The binder covers a patch of a COG4186 predicted phosphoesterase or phosphohydrolase made of two helices and the neighbouring loops and strands, where hydrophobic side chains lie beside polar and charged ones. It is a 74-residue minibinder. All structures and binding effects here are computed, not measured, and may be mistaken.

Target: MKTYLTADLHFGHKNIMTFCPVTRARFKGDVDYMTEAMIKEWNEIVEPVDTVYILGDVAFMSGYNAALVMMRLNGRKILIEGNHDRKTLMDKNFRDQFAEVHQYFTTTYNGNFITMFHYPVAEWDRMHRGALHFHGHLHGGTSGLEEFRALDVGMDATGFIVIEMEDAIARAIKGKIKGHH

Starting binder: MKKIKEIREPSEDGVYLVKADITYKEFEKLRDKYWKEEPHKNFSAVGEENEDGLHMLMMKDTADFVVKKLKEME

The two are predicted to dock like this:
């Protein structure tokens, strides 16, 4: 059993391919092909017994149609909401694709305290003690936190549909601890 | 009382259609039971209420679980 992270999947969002050409031009403006290719990529990596944290902005389609996409994705899914998830979460079927839904989430993994939020934040719980901050939203854009223990885990930032929790920790822990002492 | 009205063979995408005489609320109870028994798996199902019962689109493992549980209720 493995734990994965992702964000900003943007299923059904045709314009995302124009906004994020480095990672999405390969779908050639075909939103249906993008959906099918992403499902295939996800299922080649994520096993049915695995857990995936999704740090928001799952889909730009009806909640029902988003649920049909999500049910085809392997793994137990935990959503940390982005702004674009609120409308889709009104659909019971879409909500039911997630074991948990949070706006803000903290957890400990292999002795690392992790703060998850859709947006990058300038300060996070226990940051002065080396805690990690995972986020999305920026699609690989600049947060100003690149020197610190923050990581954009979104697919447009990592270049992968999902990233292993251990890999995300290994990347983020190399950052400086921002002093408040 | 027979709960299952129809089970169709899977689509090319591996999606089963099961029609059953249950409510969406009962479907949610099956989801909760599934996650208690299989806490690391996804409940890969979408349900829609219709005049002739709930129409459920499901991946194989979820369909097998739901069908088994509904037969136990009959």
């Amino acid at each position: 059993m493995k734990t994965y992270l992702t964000a900003d999947l943007h299923f059904g969002h045709k314009n995302i391919m124009t906004f994020c050409p480095v990672t999405r031009a390969r779908f050639k403006g075909d939103v249906d092909y993008m959906t099918e290719a992403m499902i295939k990529e996800w299922n080649e990596i994520v096993e049915p017994v695995d857990t995936v944290y999704i740090l928001g902005d799952v889909a730009f389609m009806s909640g029902y149609n988003a649920a049909l996409v999500m049910m085809r994705l392997n793994g137990r899914k935990i959503l940390i909401e982005g702004n674009h998830d609120r409308k889709t979460l009104m659909d019971k079927n879409f909500r039911d694709q997630f074991a948990e839904v949070h706006q803000y989430f903290t957890t400990t993994y292999n002795g690392n305290f992790i703060t998850m939020f859709h947006y990058p934040v300038a300060e996070w719980d226990r940051m002065h003690r080396g805690a990690l901050h995972f986020h999305g939203h920026l699609h690989g854009g600049t947060s100003g936190l690149e020197e610190f223990r923050a990581l954009d885990v979104g697919m447009d930032a990592t270049g992968f549909i999902v990233i292993e929790m251990e890999d995300a920790i290994a990347r983020a822990i190399k950052g400086k601890i921002k002093g408040h002492h | 009382m027979k709960k299952i009205k129809e089970i169709r063979e899977p689509s090319e995408d591996g999606v089963y259609l099961v029609k059953a005489d249950i409510t969406y609320k009962e479907f949610e109870k099956l989801r909760d039971k599934y996650w208690k028994e299989e806490p690391h798996k996804n409940f890969s199902a979408v349900g829609e209420e219709n005049e002739d019962g709930l129409h459920m689109l499901m991946m194989k493992d979820t369909a097998d679980f739901v069908v088994k549980k509904l037969k136990e209720m009959e």

Each design mutates the parent sequence, meaning the best binder so far.

## Design 1: His40→Asp, Leu57→Val

With His40→Asp and Leu57→Val, the binder may well bind less avidly than predicted for the starting sequence. Loop residue His40 rests on target Met1 and Val49, packing that Asp gives up. On the strand, Val57 still reaches target Met71, but binder Ser44 loses its hydrogen bond to that residue's backbone.

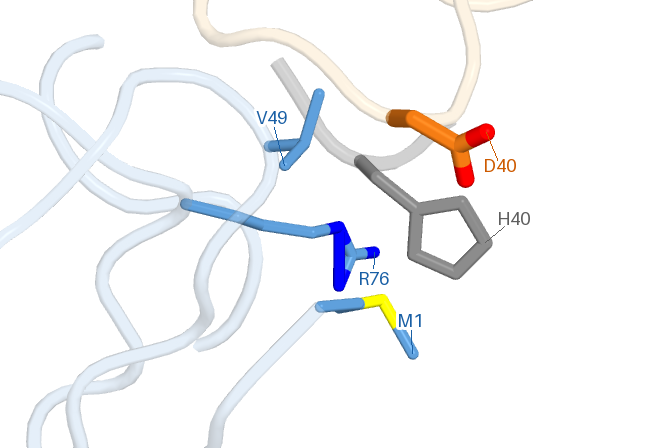
His40→Asp near target Met1, Val49 and Arg76, with the old side chain gray, the new one orange and the target blue. In every panel, a dashed line is a polar contact in that particular model; the description keeps to bonds found in a majority of the models.

## Design 2: His40→Phe, Ser44→Thr

Modelling places His40→Phe with Ser44→Thr below the parent sequence. Phe40 keeps target Met1 but drops Val49. In the same loop, Thr44 touches target Met71 without serine's hydrogen bond, and binder Asp13 loses its salt bridge to target Arg72.

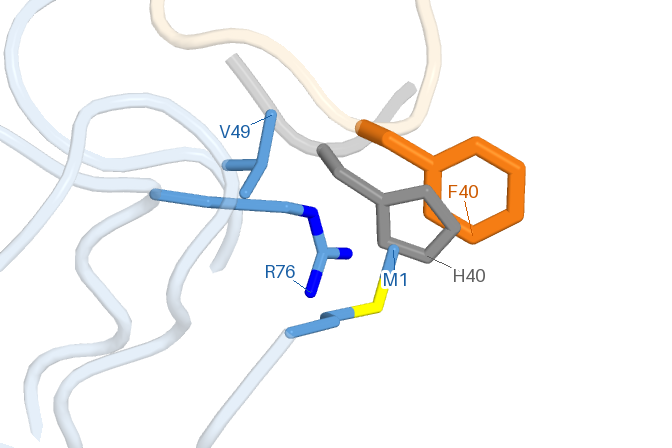
His40→Phe beside target Met1, Val49 and Arg76.

## Design 3: Val46→Ala

The Val46→Ala variant's predicted affinity sinks below the parent's. From its strand, Val46 nestles among target Tyr64, Ala67, Leu68, Met71 and Asn93. Alanine reaches only Tyr64 and Asn93, probably leaving this largely hydrophobic site underfilled.

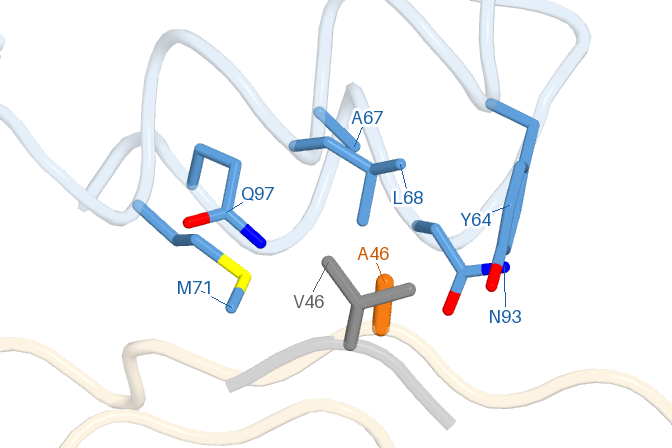
Val46→Ala among target Tyr64, Ala67, Leu68, Met71, Asn93 and Gln97.

## Design 4: Trp35→Arg

My guess from the model is that Trp35→Arg strengthens binding. Trp35, in the first helix, lies against target Phe98 and Ala99, whereas arginine hydrogen-bonds to the backbone of target Asp96. A long hydrogen-bond donor may suit this spot better than a ring, though binder Leu57 also gains contact with target Leu68. This becomes the parent sequence.

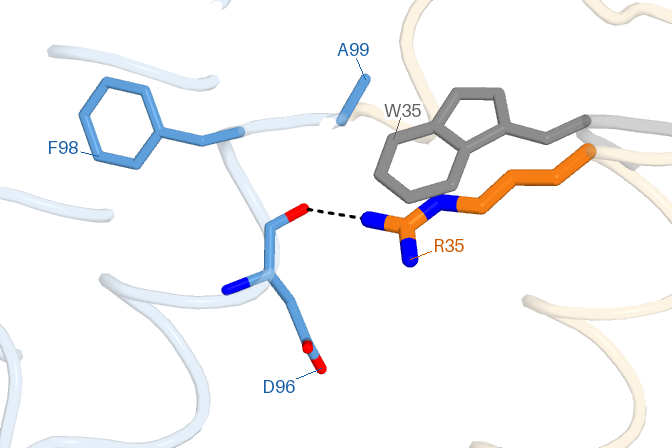
Trp35→Arg by target Asp96, Phe98 and Ala99.

## Design 5: Ser44→Arg, Met59→Val

With Ser44→Arg and Met59→Val, the binder is predicted to bind much as before. Arg44 keeps the hydrogen bond to target Met71 and adds others to Arg72, Leu73 and Asn74, but approaches the like-charged Lys77. The shorter Val59 largely abandons this loop position's packing on target Met71 and Arg72. Gains and losses may cancel, and the parent stays.

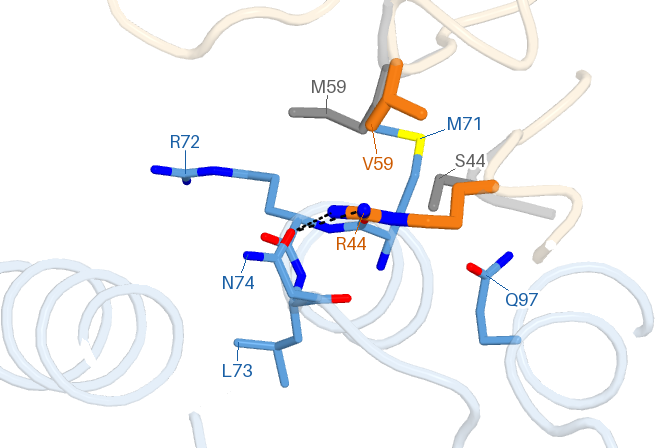
Ser44→Arg and Met59→Val with target Met71, Arg72, Leu73, Asn74 and Gln97.

## Design 6: His40→Asn

His40→Asn comes out level with the parent sequence in the prediction. Asparagine leans on target Met1 as histidine does, so the ring seems dispensable. The parent is unchanged.

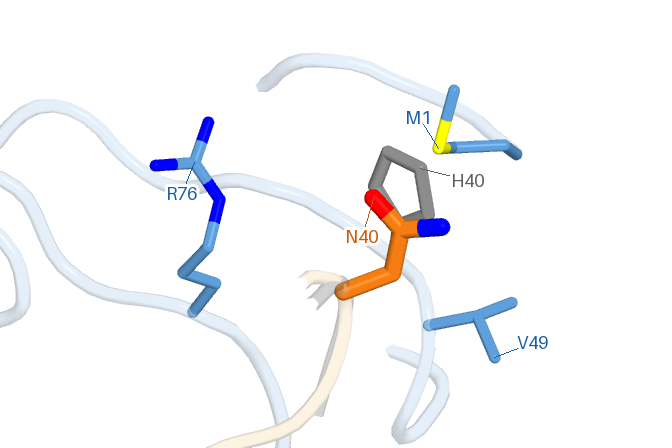
His40→Asn next to target Met1, Val49 and Arg76.

## Design 7: Arg31→Lys, Ala45→Pro

For Arg31→Lys with Ala45→Pro, computed affinity probably falls below the parent's. In the helix, Lys31 keeps the salt bridge to target Asp96 but loses arginine's packing there. Strand residue 45 loses its backbone hydrogen bond to target Gln97, plausibly because proline has no amide hydrogen. Either mutation could be responsible.

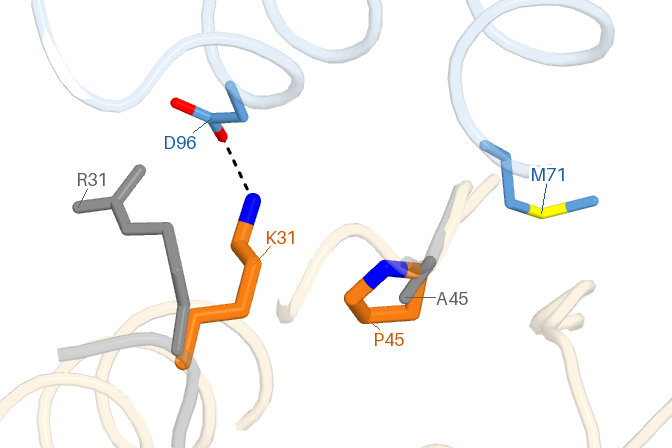
Ala45→Pro and Arg31→Lys with target Met71 and Asp96.

## Design 8: Glu28→Ile, Leu57→Val

I expect Glu28→Ile with Leu57→Val to weaken binding greatly. Helix position 28 hardly meets the target with either side chain, and Val57 keeps target Leu68 while adding Met71. Binder Arg31 and Ser44 lose some packing, but that scarcely explains so large a drop.

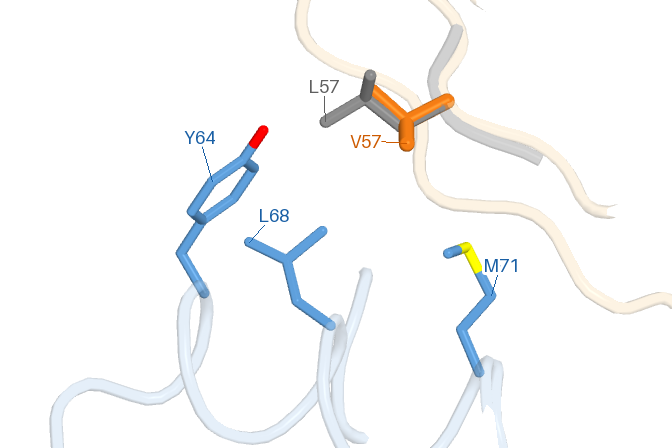
Leu57→Val near target Tyr64, Leu68 and Met71.

## Design 9: His40→Asp, Asn42→Ser

With His40→Asp and Asn42→Ser, modelled binding stays about the same, so the parent is retained. Asp40 still contacts target Met1, and loop position 42 only grazes target Gly75, Lys77 and Gln97 before and after. Aspartate at 40 thus looks tolerable here.

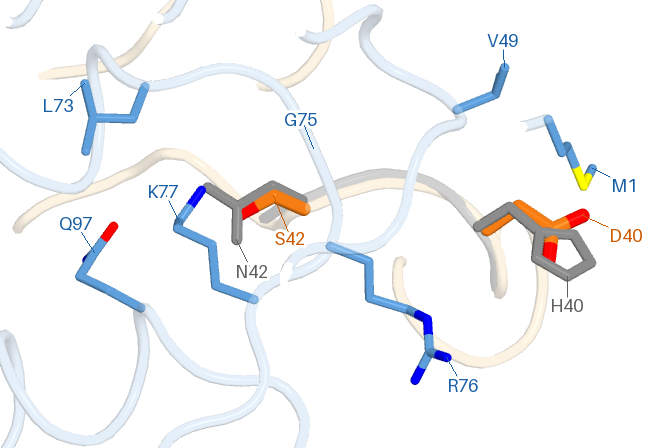
His40→Asp and Asn42→Ser with target Met1, Val49, Leu73, Gly75, Arg76, Lys77 and Gln97.

## Design 10: Glu28→Gln, Ala45→Leu

The calculation puts Glu28→Gln with Ala45→Leu far below the parent sequence. Gln28 gains a hydrogen bond to target Asp96, and Leu45 preserves the backbone bond to Gln97, so the contacts don't account for it. Leucine may be too bulky, or Glu28's charge may matter.

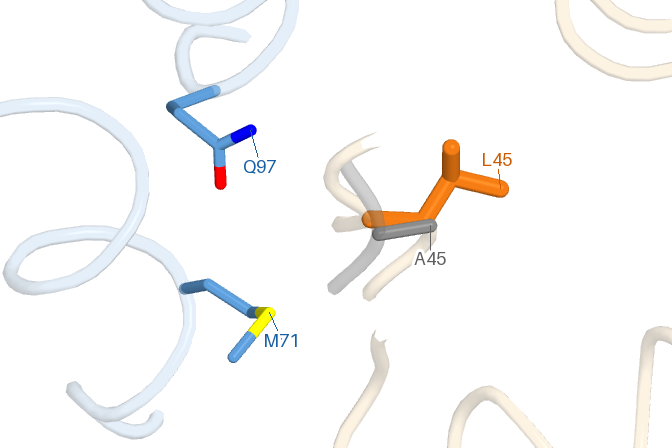
Ala45→Leu beside target Met71 and Gln97.

## Design 11: Asp13→Trp

The Asp13→Trp variant's predicted affinity drops far below the parent's. In this parent, loop residue Asp13 only brushes target Arg72. Tryptophan lies against it, while binder Leu57 loses target Leu68. Perhaps the large ring disturbs the loop, or the acid is useful near a positive residue.

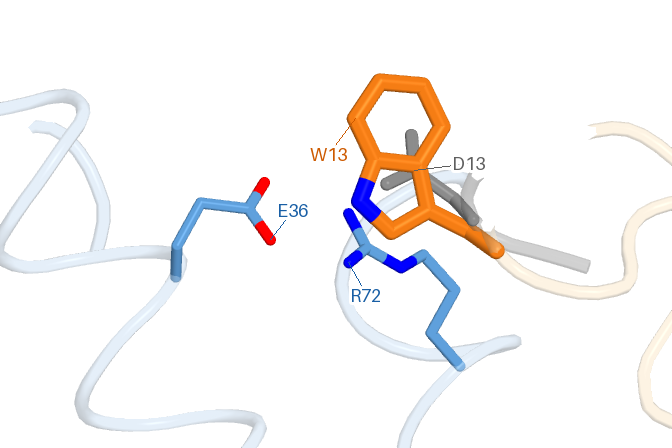
Asp13→Trp with target Glu36 and Arg72.

## Design 12: Arg35→Lys, Ala45→Met

Going by the model, Arg35→Lys with Ala45→Met weakens binding. Lys35 keeps the hydrogen bond to target Asp96 and adds a salt bridge, and Met45 still bonds to Gln97 through its backbone. Binder Tyr24 and His40 lose contacts, but the cause is unclear. Once again, a replacement for Ala45 is involved.

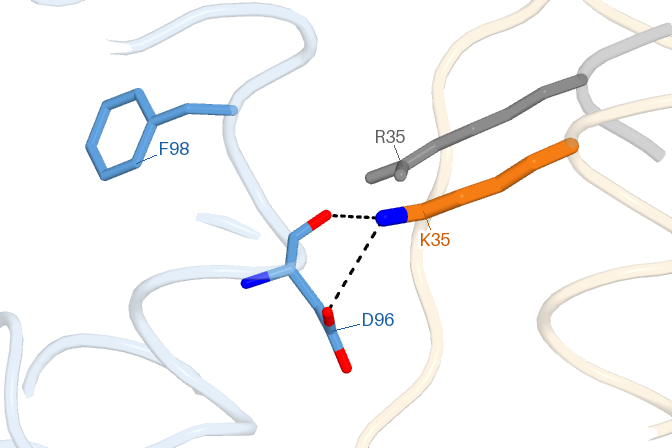
Arg35→Lys near target Asp96 and Phe98.

## Design 13: Met58→Tyr

With Met58→Tyr, the binder is expected to bind much less avidly. Neither side chain at this strand position does more than skim target Met71. Neighbouring Leu57 loses target Leu68, so the ring may upset the binder's own packing.

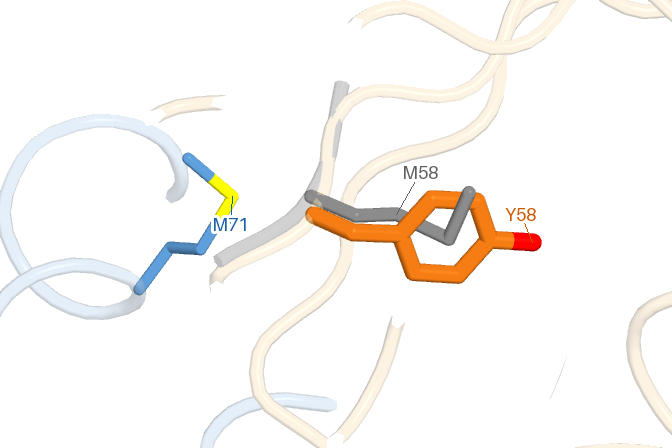
Met58→Tyr by target Met71.

## Design 14: Tyr24→Gln

Tyr24→Gln is predicted to sit level with the parent sequence, which stays. From the helix, tyrosine packs against target Lys92 and hydrogen-bonds to Asn93. Glutamine gives up both, suggesting that they contribute little.

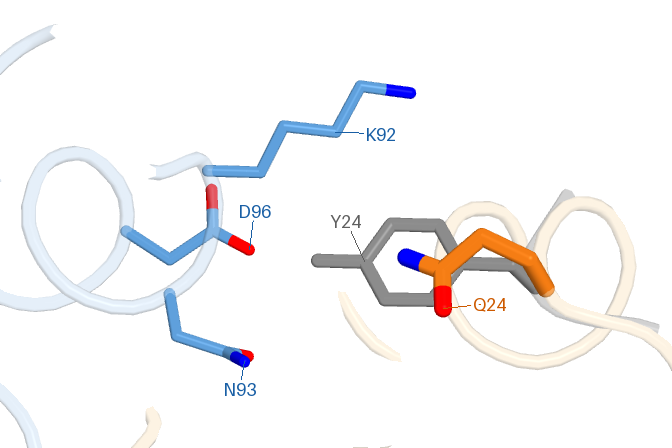
Tyr24→Gln with target Lys92, Asn93 and Asp96.

## Design 15: Ser44→Phe, Met59→Gln

For Ser44→Phe with Met59→Gln, predicted affinity falls far below the parent's. Both original residues contact target Met71, but the mutant cannot be placed reliably on the target, so its contacts are unknown. Phenylalanine lacks a side-chain hydrogen-bond donor and glutamine is more polar than methionine, and either could matter.

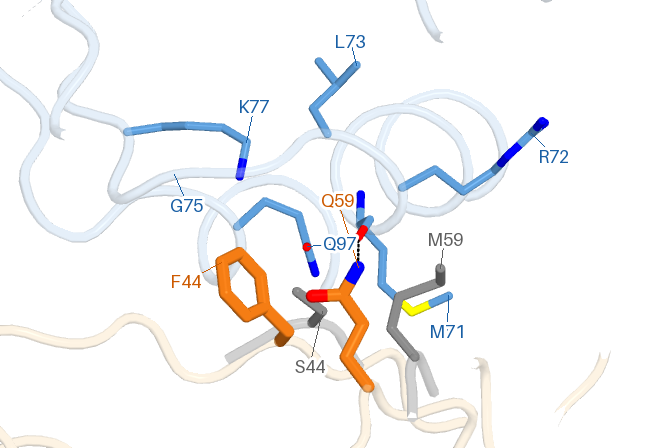
Ser44→Phe and Met59→Gln with target Met71, Arg72, Leu73, Gly75, Lys77 and Gln97.

## Design 16: Arg31→Tyr, Val46→Thr

My expectation is that Arg31→Tyr with Val46→Thr weakens binding sharply. Tyr31 touches target Asp96 but cannot form the salt bridge, and binder Arg35 loses its bond there too. Thr46 hydrogen-bonds to target Tyr64 but loses Met71, bringing a hydroxyl into a greasy site. The two effects can't be separated.

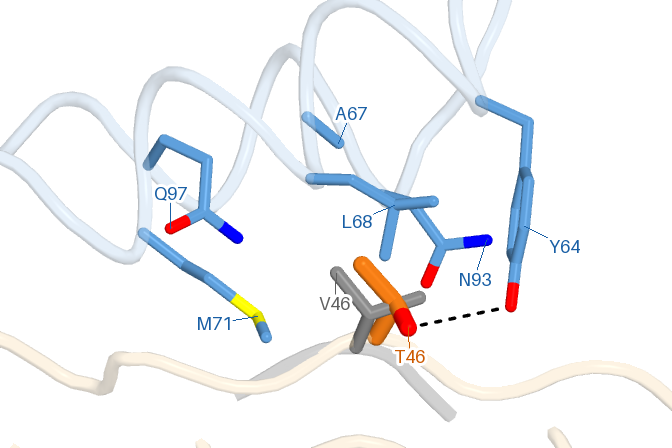
Val46→Thr among target Tyr64, Ala67, Leu68, Met71, Asn93 and Gln97.

## Design 17: His40→Asn, Phe43→Trp

With His40→Asn and Phe43→Trp, the binder may well bind more avidly, according to the model, and both are kept. Asn40 leaves target Met1, and Trp43, like phenylalanine, barely reaches target Asp96 and Gln97. Binder Tyr24 gains packing on target Asn93, and binder Glu48 on target Tyr64. Since His40→Asn alone is neutral, Trp43 or the combination probably helps, perhaps by adjusting how the binder sits.

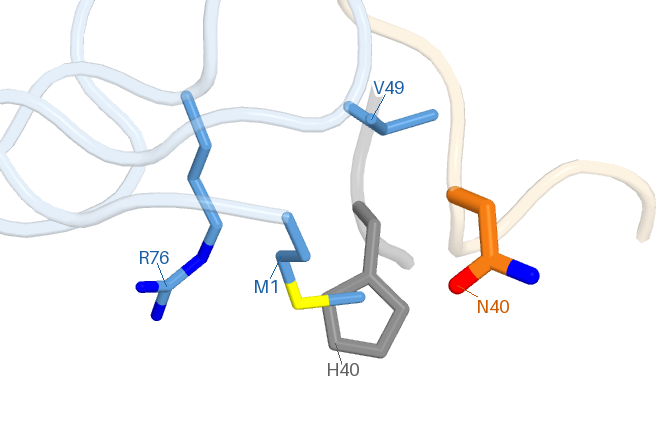
His40→Asn with target Met1, Val49 and Arg76.

## What this target wants

The best design overall carries Trp35→Arg, His40→Asn and Phe43→Trp. It is predicted to bind far better than the starting sequence, with a confidently modelled interface.

Final binder: MKKIKEIREPSEDGVYLVKADITYKEFEKLRDKYRKEEPNKNWSAVGEENEDGLHMLMMKDTADFVVKKLKEME

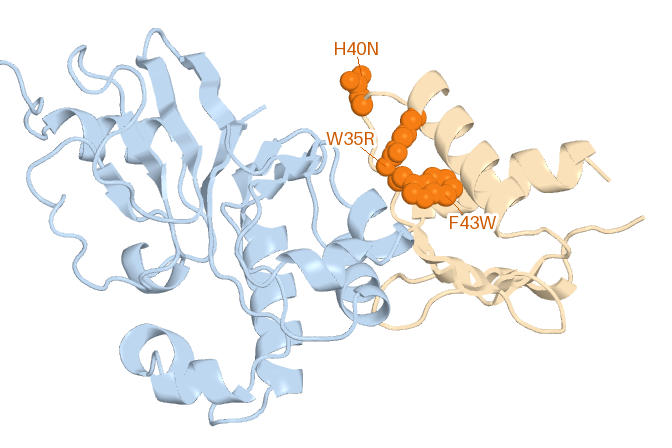
The final complex, with the target pale blue, the binder pale orange and the mutated side chains as orange spheres.

The predictions favor a hydrophobic centre, with binder Val46 filling the site around target Tyr64, Ala67, Leu68 and Met71, flanked by binder Val15, Leu57 and Met59. Binder Ala45 and Gly47 anchor the strand through backbone hydrogen bonds to target Gln97 and Asn93. Position 44 appears to want a donor for target Met71's backbone, such as Ser or Arg. Binder Arg31 and Arg35 suit target Asp96, and Trp43 is favored alongside Asn40. Binder positions 24, 40 and 42 look comparatively forgiving.

The predictions argue against shrinking Val46 or putting large rings at 13 or 58. Replacing binder Glu28, Arg31, Ala45 or Leu57, or making 46 polar, also looks risky, though those mutations are only tested in pairs. Added contacts alone are a poor guide, since several designs gain them and still rank lower.